# Reading a minibinder's interface with the copper chaperone PCu(A)C

The target is PCu(A)C, a copper chaperone from Pseudomonadota. The binder is an 84-residue miniprotein.

Target sequence: MRRFLFGLTALTMASGPALAGTISAGDGWFRALPGDLPAAGYVVLRNSGKTAVALTGAQSSACPTLMLHMTHQMDGMMHMMEVPKVEIAPGATLNLAPGGYHLMCMKPTLKPGTTVPVNLTFSDGTSLAVNFAVRNAQGK

Starting binder: MEKETIKRLLRALIKAVEKKEPDNPDYSKKIKEWVETLMEVIEDVPNIEDIKIDIIDVLQLILQALDGSYFIIEEEEEEEEEEE

Predicted complex (target, then binder):
Amino acid sequence: MRRFLFGLTALTMASGPALAGTISAGDGWFRALPGDLPAAGYVVLRNSGKTAVALTGAQSSACPTLMLHMTHQMDGMMHMMEVPKVEIAPGATLNLAPGGYHLMCMKPTLKPGTTVPVNLTFSDGTSLAVNFAVRNAQGK
Amino acid sequence: MEKETIKRLLRALIKAVEKKEPDNPDYSKKIKEWVETLMEVIEDVPNIEDIKIDIIDVLQLILQALDGSYFIIEEEEEEEEEEE
């Protein structure tokens, strides 16, 4: 008797973007610095929908506190502040990148060469688990 | 930005932390540890341009911690108005 094999479709495509509602994300990364220095986190998000959606938060077990920050240069002075949300216009791409919006991992438990999941939350009530590679201070 | 310029700024921050009468000695010690660790990172990194924005972001946290607009170690304090 041949066993009944249901076609189990493996939906885990390691190279594909993550998706929640209309927001998709590429892979993210953290720069892990020595000691307990905070680690900045970066990721690209795209809103393929017809309405604006805001990034409202992020959580990871590797970051007891994980904040959304903005860095802006004004009058030769760097100004960084925590922000409650970042709007992503319809059809827009949001780059969390050095020198702009980014995540800040406080008290990180980030080991270079590993990958940690980060749960991103959005204003439409959806969330998205995104893999963040942990890079060393040199970004490798 | 040159490594020596950033290191001079960090040494000035250490002196500023050391001059303050600490309201919270553990907090001041943490700030000093961050500054000292940043100096080690800057000395060890082969190309400062690859990391300078991350360093600036941490410097901003240190500056906010020093002026009391942000608390690095403590959990968030809830500001409650007790009024009648």
């Amino acid at each position: 008797m041949r066993r009944f094999l249901f076609g189990l479709t493996a939906l885990t495509m390691a190279s594909g973007p993550a998706l929640a509602g209309t927001i998709s994300a590429g892979d993210g990364w953290f720069r892990a610095l020595p000691g307990d220095l905070p680690a900045a986190g970066y990721v690209v998000l795209r809103n393929s929908g017809k309405t604006a959606v805001a990034l409202t938060g992020a959580q990871s077990s590797a970051c007891p506190t994980l904040m959304l920050h903005m860095t802006h240069q004004m009058d030769g002075m760097m100004h960084m502040m925590e922000v409650p949300k970042v709007e992503i216009a319809p059809g827009a791409t949001l780059n969390l990148a050095p020198g702009g919006y980014h995540l800040m991992c406080m008290k990180p438990t980030l080991k270079p060469g590993t990958t940690v999941p980060v749960n991103l939350t959005f204003s439409d009530g959806t969330s998205l688990a995104v893999n963040f590679a942990v890079r060393n201070a040199q970004g490798k | 930005m040159e490594k020596e310029t950033i290191k001079r700024l960090l040494r000035a921050l250490i002196k500023a932390v050391e001059k303050k009468e600490p309201d919270n000695p553990d907090y001041s010690k943490k700030i000093k540890e961050w500054v000292e660790t940043l100096m080690e990172v800057i000395e060890d990194v082969p190309n400062i341009e690859d990391i300078k924005i991350d360093i600036i972001d941490v410097l901003q946290l240190i500056l906010q911690a020093l002026d009391g607009s942000y608390f690095i170690i403590e959990e968030e304090e809830e500001e409650e108005e007790e009024e009648e």

The target's site spans strands carrying Arg31, Tyr42, Thr71 and several methionines, and loops including Leu33 to Pro38. The binder meets it mainly with helices 2 and 3. Every structure and outcome here is a computational prediction, not an assay result.

Each round edits the best design so far, the incumbent. Edited residues are the binder's, and the partners they touch are the target's.

## Val41Ile, Tyr70Pro, Phe71Leu

Val41 in helix 2 touches Pro34, loop residue Tyr70 touches Met67, and Phe71 has no steady partner. Where should this variant rank?

Below the incumbent in predicted binding. Ile41 adds Leu33, but Pro70 gives up Met67, a loss that may outweigh the gain.

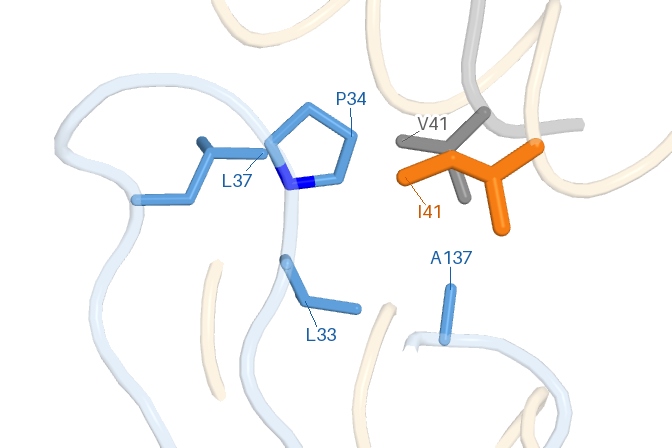
Val41Ile near Leu33 and Pro34, with the old side chain gray, the new orange and target residues blue. The close-ups each come from a single predicted structure, whose polar contacts are dashed; the description keeps to bonds found in a majority of the models.

## Lys30Phe, Leu38Pro, Ile53Ala, Ile73Val

Lys30 forms a salt bridge with Asp36, Leu38 touches Leu37, Ile53 touches Pro98, and Ile73 is free of the target. Which way does affinity move?

Sharply downward, the prediction says, with no reliable pose. Proline may disrupt helix 2 just as its salt bridge disappears.

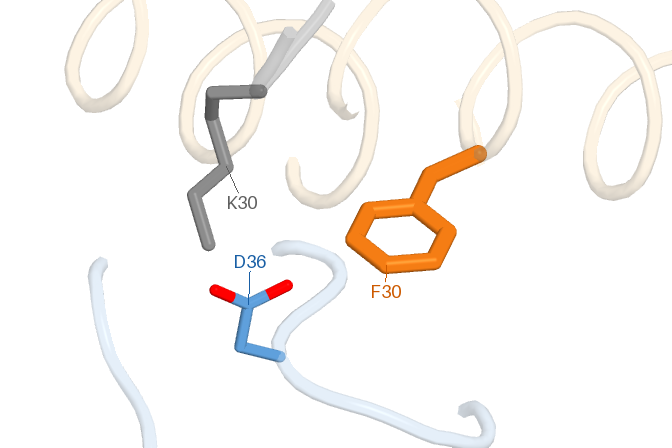
Lys30Phe near Asp36, overlaid on the incumbent's pose.

## Lys30Leu, Val41Ala, Gln60Glu, Tyr70Phe

Lys30 pairs with Asp36, Val41 touches Pro34, Tyr70 touches Met67, and Gln60 hydrogen-bonds to the Met78 backbone. How do these edits rate?

Harmful, most likely. Ala41 and Phe70 keep their partners, but Leu30 and Glu60 lose their polar links, and binder Trp34 loses its bond to Asp36. Those losses probably contribute.

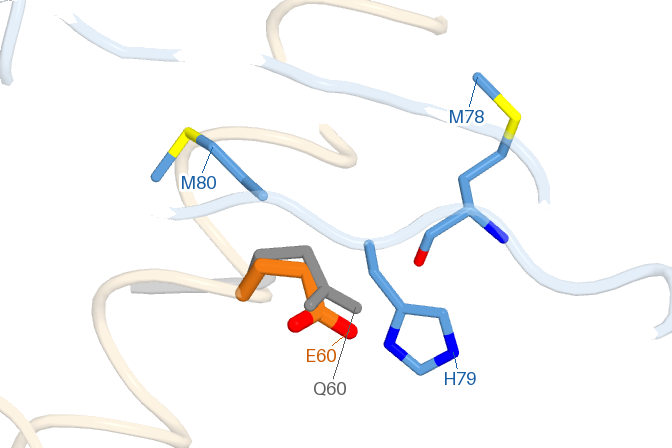
Gln60Glu beside Met78, His79 and Met80.

## Asp50Val, Ile51Val, Val58Ile, Ile73Val

In helix 3, Asp50's backbone bonds to Arg31, Ile51 touches Arg31 and Ala137, and Val58 touches Pro38. Ile73 has no partner. Which binds more strongly, variant or incumbent?

The variant is predicted stronger and becomes the incumbent, carrying all four edits forward. Val50 keeps the backbone bond and adds Gln138, Val51 lets go of Ala137, and Ile58 adds Leu37. Fuller nonpolar packing may explain the gain, though no edit is isolated.

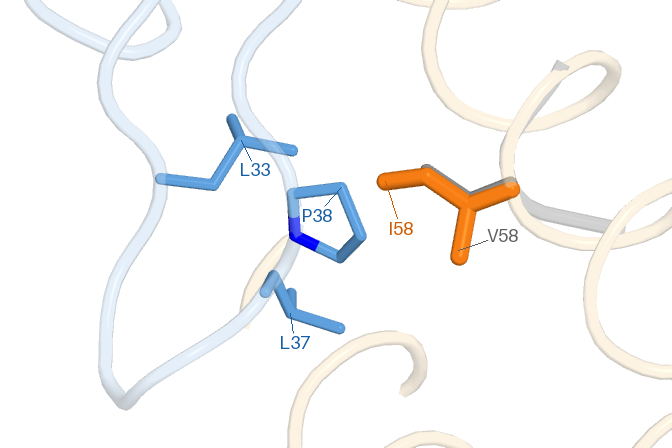
Val58Ile beside Leu33, Leu37 and Pro38.

## Lys19Glu, Glu74Asp, Glu82Asp

Lys19 and Glu82 make no steady contact, while loop residue Glu74 grazes Lys107. Where does this variant stand?

About level in predicted binding, so the incumbent stays. Asp74 forms a salt bridge with Lys107, but water may compete for such a peripheral pair.

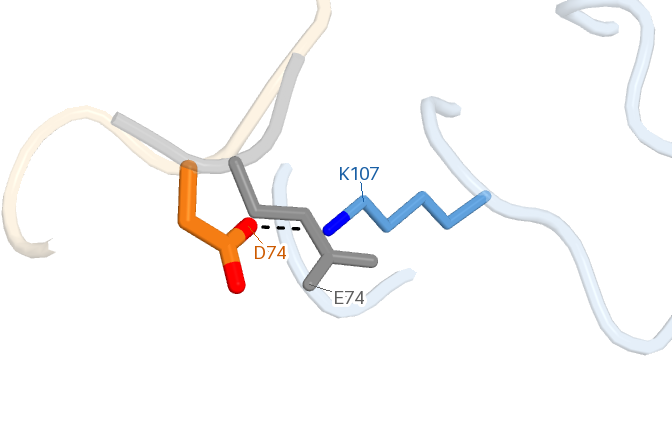
Glu74Asp beside Lys107.

## Trp34Phe, Val45Ser, Val50Glu, Leu61Ala

Trp34 bonds to Asp36 and covers Leu37 and Pro38. Val45 and Val50 lie by Gln138, and Leu61 touches Pro38, Met80, Met104 and Met106. What happens to affinity?

It likely drops steeply, and no dependable pose emerges. Shrinking two large side chains may strip packing from both helices at once.

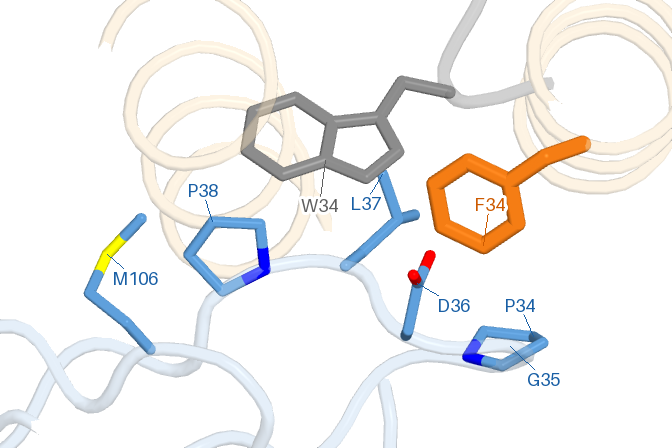
Trp34Phe near Asp36, Leu37 and Pro38, overlaid on the incumbent's pose.

## Pro46Thr, Asp54Trp, Ile58Val

Pro46 brushes Gln138, and Ile58 touches Leu37 and Pro38. Asp54, in helix 3, forms a salt bridge with Arg31 and a hydrogen bond with Tyr42. Helpful or harmful?

Very harmful, most likely, with the pose left uncertain. Tryptophan cannot balance arginine's charge, a plausible cause.

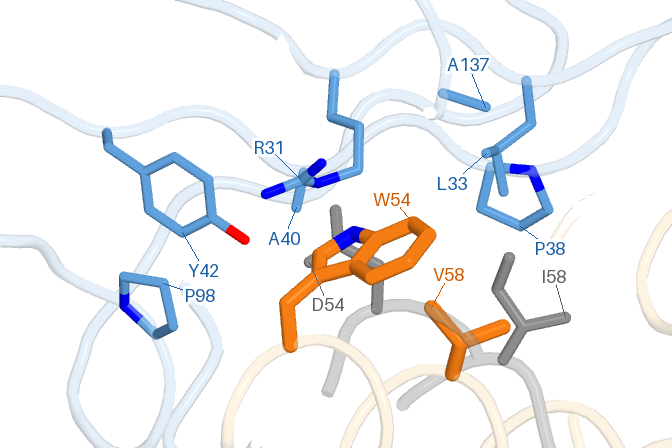
Asp54Trp and Ile58Val near Arg31, Pro38 and Tyr42.

## Glu4Arg, Asp57Ala, Gln64Lys, Tyr70Pro

Glu4 has no partner. Asp57 hydrogen-bonds to Thr71, Gln64 bonds to the Met80 backbone, and Tyr70 now rests on Met106. Which design binds better?

The incumbent, by a wide predicted margin. Ala57 and Lys64 only skim the target, and Pro70 leaves it. Helix 3 loses two hydrogen bonds that probably help position it.

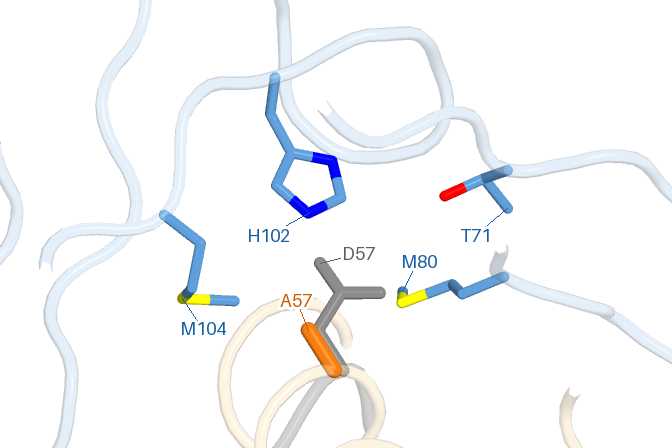
Asp57Ala near Thr71, Met80, His102 and Met104.

## Asp54Arg, Ile58Thr, Tyr70Trp

Asp54 holds Arg31 and Tyr42, Ile58 covers Leu37 and Pro38, and Tyr70 touches Met106. How should this variant rank?

Far below the incumbent in the prediction, without a trustworthy pose. Arg54 would face the target's Arg31, presumably turning attraction into repulsion.

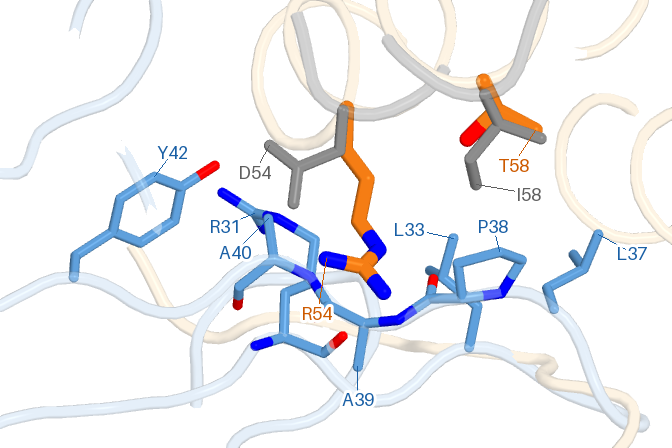
Asp54Arg and Ile58Thr near Arg31, Leu37 and Tyr42, overlaid on the incumbent's pose.

## Thr37Asp, Asp57Trp, Gln60Thr, Glu76Lys

Thr37 touches Pro34 and Leu37, Asp57 bonds to Thr71, Gln60 bonds to the Met78 backbone, and Glu76 is unengaged. Does affinity rise or fall?

It likely falls. Trp57 spreads from Tyr42 to Met104, yet both hydrogen bonds vanish, Asp37 sits near the like-charged Asp36, and binder Leu61 loses Pro38 and Met106. Added bulk apparently cannot compensate.

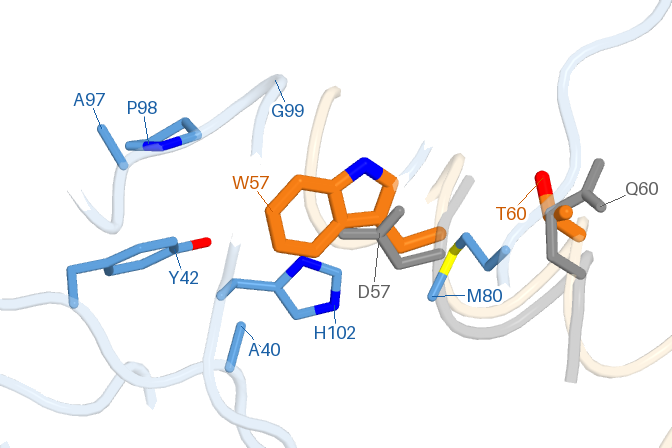
Asp57Trp and Gln60Thr near Tyr42, Met80 and His102.

## Lys30Tyr, Asp54Leu, Asp57Pro, Gln64Phe

These positions make polar links to Asp36, Arg31, Thr71 and the Met80 backbone, respectively. How does this set rate?

Severely harmful, most likely, and no convincing pose is found. The new side chains cannot reproduce those links, and proline may kink helix 3.

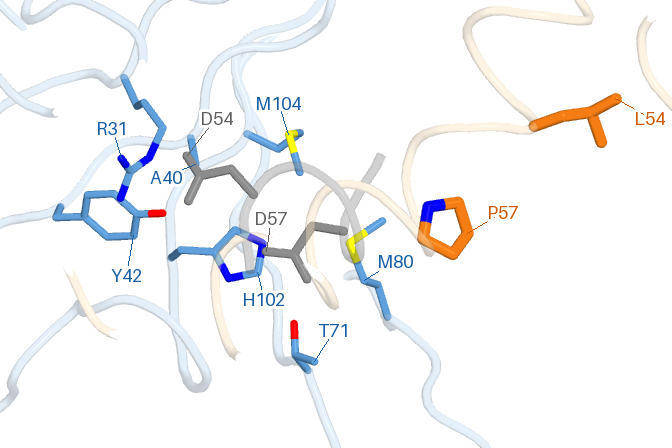
Asp57Pro and Asp54Leu near Arg31, Tyr42 and Thr71.

## Lys30Phe, Trp34Tyr, Asp57Asn, Leu61Ala

Lys30 and Trp34 engage Asp36, Asp57 bonds to Thr71, and Leu61 lies among Pro38 and three methionines. Which is stronger, variant or incumbent?

The incumbent is predicted much stronger. Asn57 keeps its hydrogen bond, but Phe30 loses the salt bridge, Tyr34 loses Pro38, and Ala61 loses Pro38 and Met80. The grip on the target's Asp36 loop probably loosens.

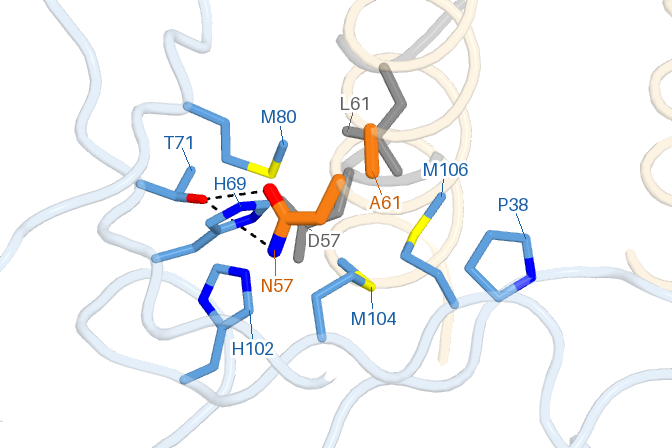
Leu61Ala and Asp57Asn near Pro38, Thr71 and Met80.

## Asp54Gly, Glu74Gln, Glu77Ile

Asp54 links Arg31 and Tyr42, Glu74 grazes Lys107, and Glu77 has no partner. Where does the variant land?

Far below the incumbent in predicted binding, with no settled pose. The other two positions hardly meet the target, so suspicion falls on glycine, which removes the carboxylate and favors helices poorly.

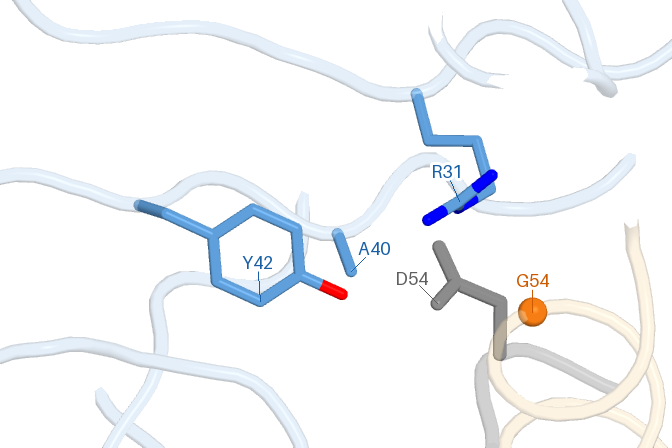
Asp54Gly near Arg31, Ala40 and Tyr42.

## Asp54Leu, Ile56Tyr, Glu74Val

Asp54 pairs with Arg31 and Tyr42, Ile56 touches Met78, and Glu74 skims Lys107. Which way does affinity shift?

Downward, most likely. Tyr56 keeps Met78, but Leu54 touches only Leu33, while binder Val50 and Asp57 lose their hydrogen bonds. Asp54 may help seat its neighbors too.

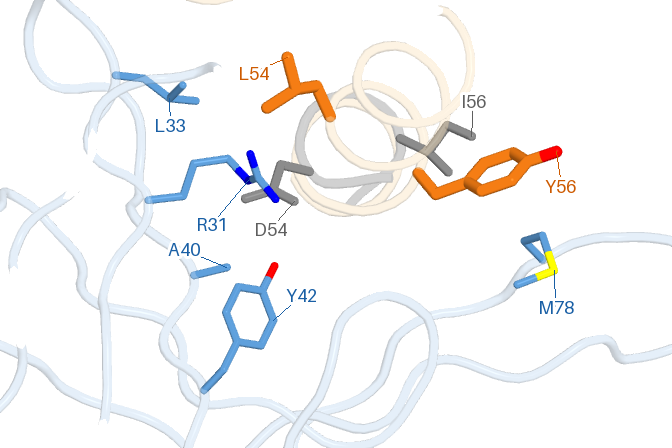
Asp54Leu and Ile56Tyr near Arg31, Leu33 and Met78.

## Val51Ile, Leu61Val, Gln64Asn

Val51 touches Arg31, Leu61 touches Pro38 and the methionines, and Gln64 bonds to the Met80 backbone. What are these edits worth?

Neutral, most likely, and the incumbent stays. Val61 keeps only Met104 and Asn64 loses its bond. Ile51 adds Leu33 and Ala137, and binder Gln60 bonds to the Met80 backbone, perhaps offsetting the losses.

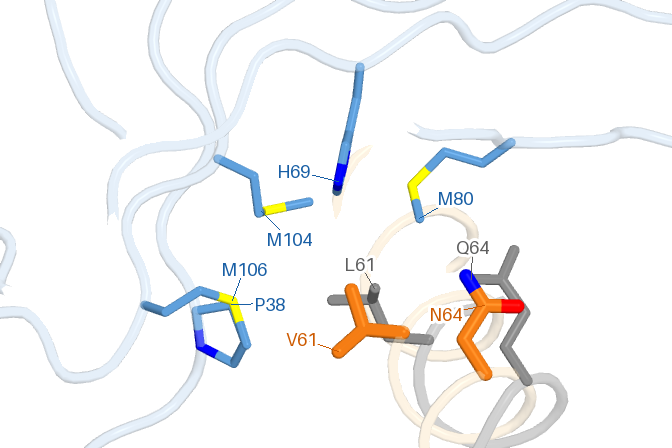
Leu61Val and Gln64Asn near Pro38, Met80 and Met104.

## Lys30Ala, Asp54Asn, Gln60Leu

Lys30 and Asp54 form salt bridges with Asp36 and Arg31, and Gln60 bonds to the Met78 backbone. Which design binds more tightly?

The incumbent, by prediction. Asn54 still hydrogen-bonds to Arg31 and Tyr42, and Leu60 lies along Met78, His79 and Met80. Both salt bridges are gone, however, suggesting that charge matters.

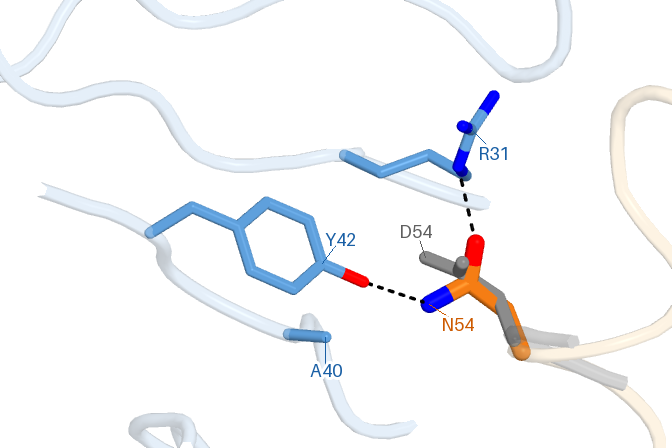
Asp54Asn beside Arg31, Ala40 and Tyr42.

## Tyr27Leu, Gln60Ile, Phe71Leu

Tyr27 and Phe71 have no steady partners, while Gln60 bonds to the Met78 backbone and touches Met80. How should this variant rank?

Above the incumbent in predicted binding, so all three edits carry forward. Ile60 trades the hydrogen bond for packing along Met78, His79 and Met80, which may suit these greasy methionines. Leu60 made similar contacts, but in a variant lacking both salt bridges. The two new leucines stay off the target, though indirect effects remain possible.

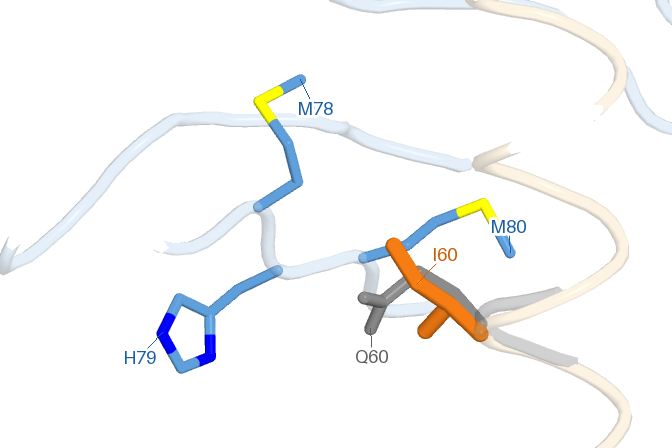
Gln60Ile beside Met78, His79 and Met80.

## Ile53Glu, Asp57Ala, Ser69Pro

Ile53 touches Pro98, Asp57 bonds to Thr71, and loop residue Ser69 is unengaged. Where does affinity go?

Likely downward. Glu53 adds Gly99, but Ala57 cannot bond to Thr71, and binder Ile56 and Tyr70 lose their methionines. The missing bond is again a suspect.

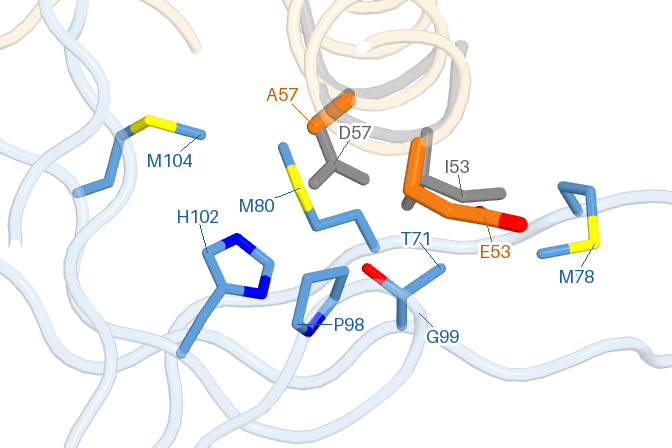
Asp57Ala and Ile53Glu near Thr71, Met80 and Pro98.

## Pro46Ala, Ile58Met, Tyr70Arg

Pro46 touches Gln138, Ile58 covers Leu37 and Pro38, and Tyr70 rests on Met67. Beneficial or harmful?

Very harmful, most likely. Met58 adds Met104, but Ala46 only brushes Gln138, Arg70 leaves the target, and binder Ile56 loses Met78. These modest changes do not fully explain so large a drop.

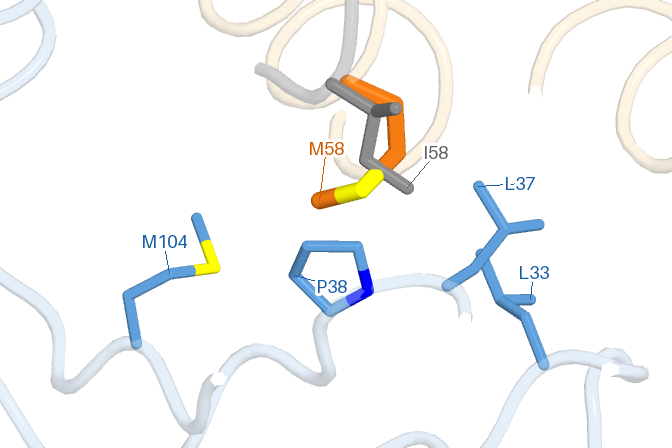
Ile58Met near Leu37, Pro38 and Met104.

## The resulting design

The overall best combines Asp50Val, Ile51Val, Val58Ile and Ile73Val with Tyr27Leu, Gln60Ile and Phe71Leu. It is predicted to bind far better than the start, with a confidently modelled interface.

Final binder: MEKETIKRLLRALIKAVEKKEPDNPDLSKKIKEWVETLMEVIEDVPNIEVVKIDIIDILILILQALDGSYLIVEEEEEEEEEEE

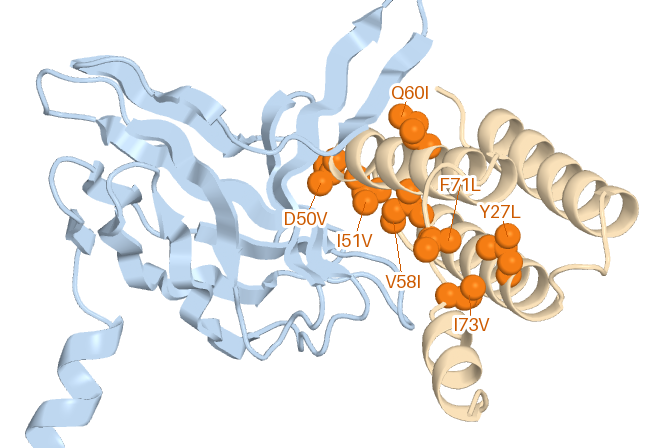
The final complex, with the target pale blue, the binder pale orange and side chains that differ from the start as orange spheres.

## What this target wants

The predictions favor a few polar anchors amid nonpolar packing, although edits always came in groups, so individual credit is inferred. On the binder, they favor Asp54 against the target's Arg31 and Tyr42, Asp57 against Thr71, and Lys30 and Trp34 against Asp36. Every variant replacing one of these ranks lower.

Around those anchors, they favor branched nonpolar binder residues: Val50 by the target's Gln138, Ile58 on Leu37 and Pro38, Ile60 along Met78 to Met80, and Leu61 among the methionines, where valine appears tolerable. Binder Tyr70 seems worth keeping near the target's Met67 and Met106.

The predictions disfavor proline within the binding helices, positive charge facing the target's Arg31, and trading a polar anchor for bulk, even when that bulk touches more of the target.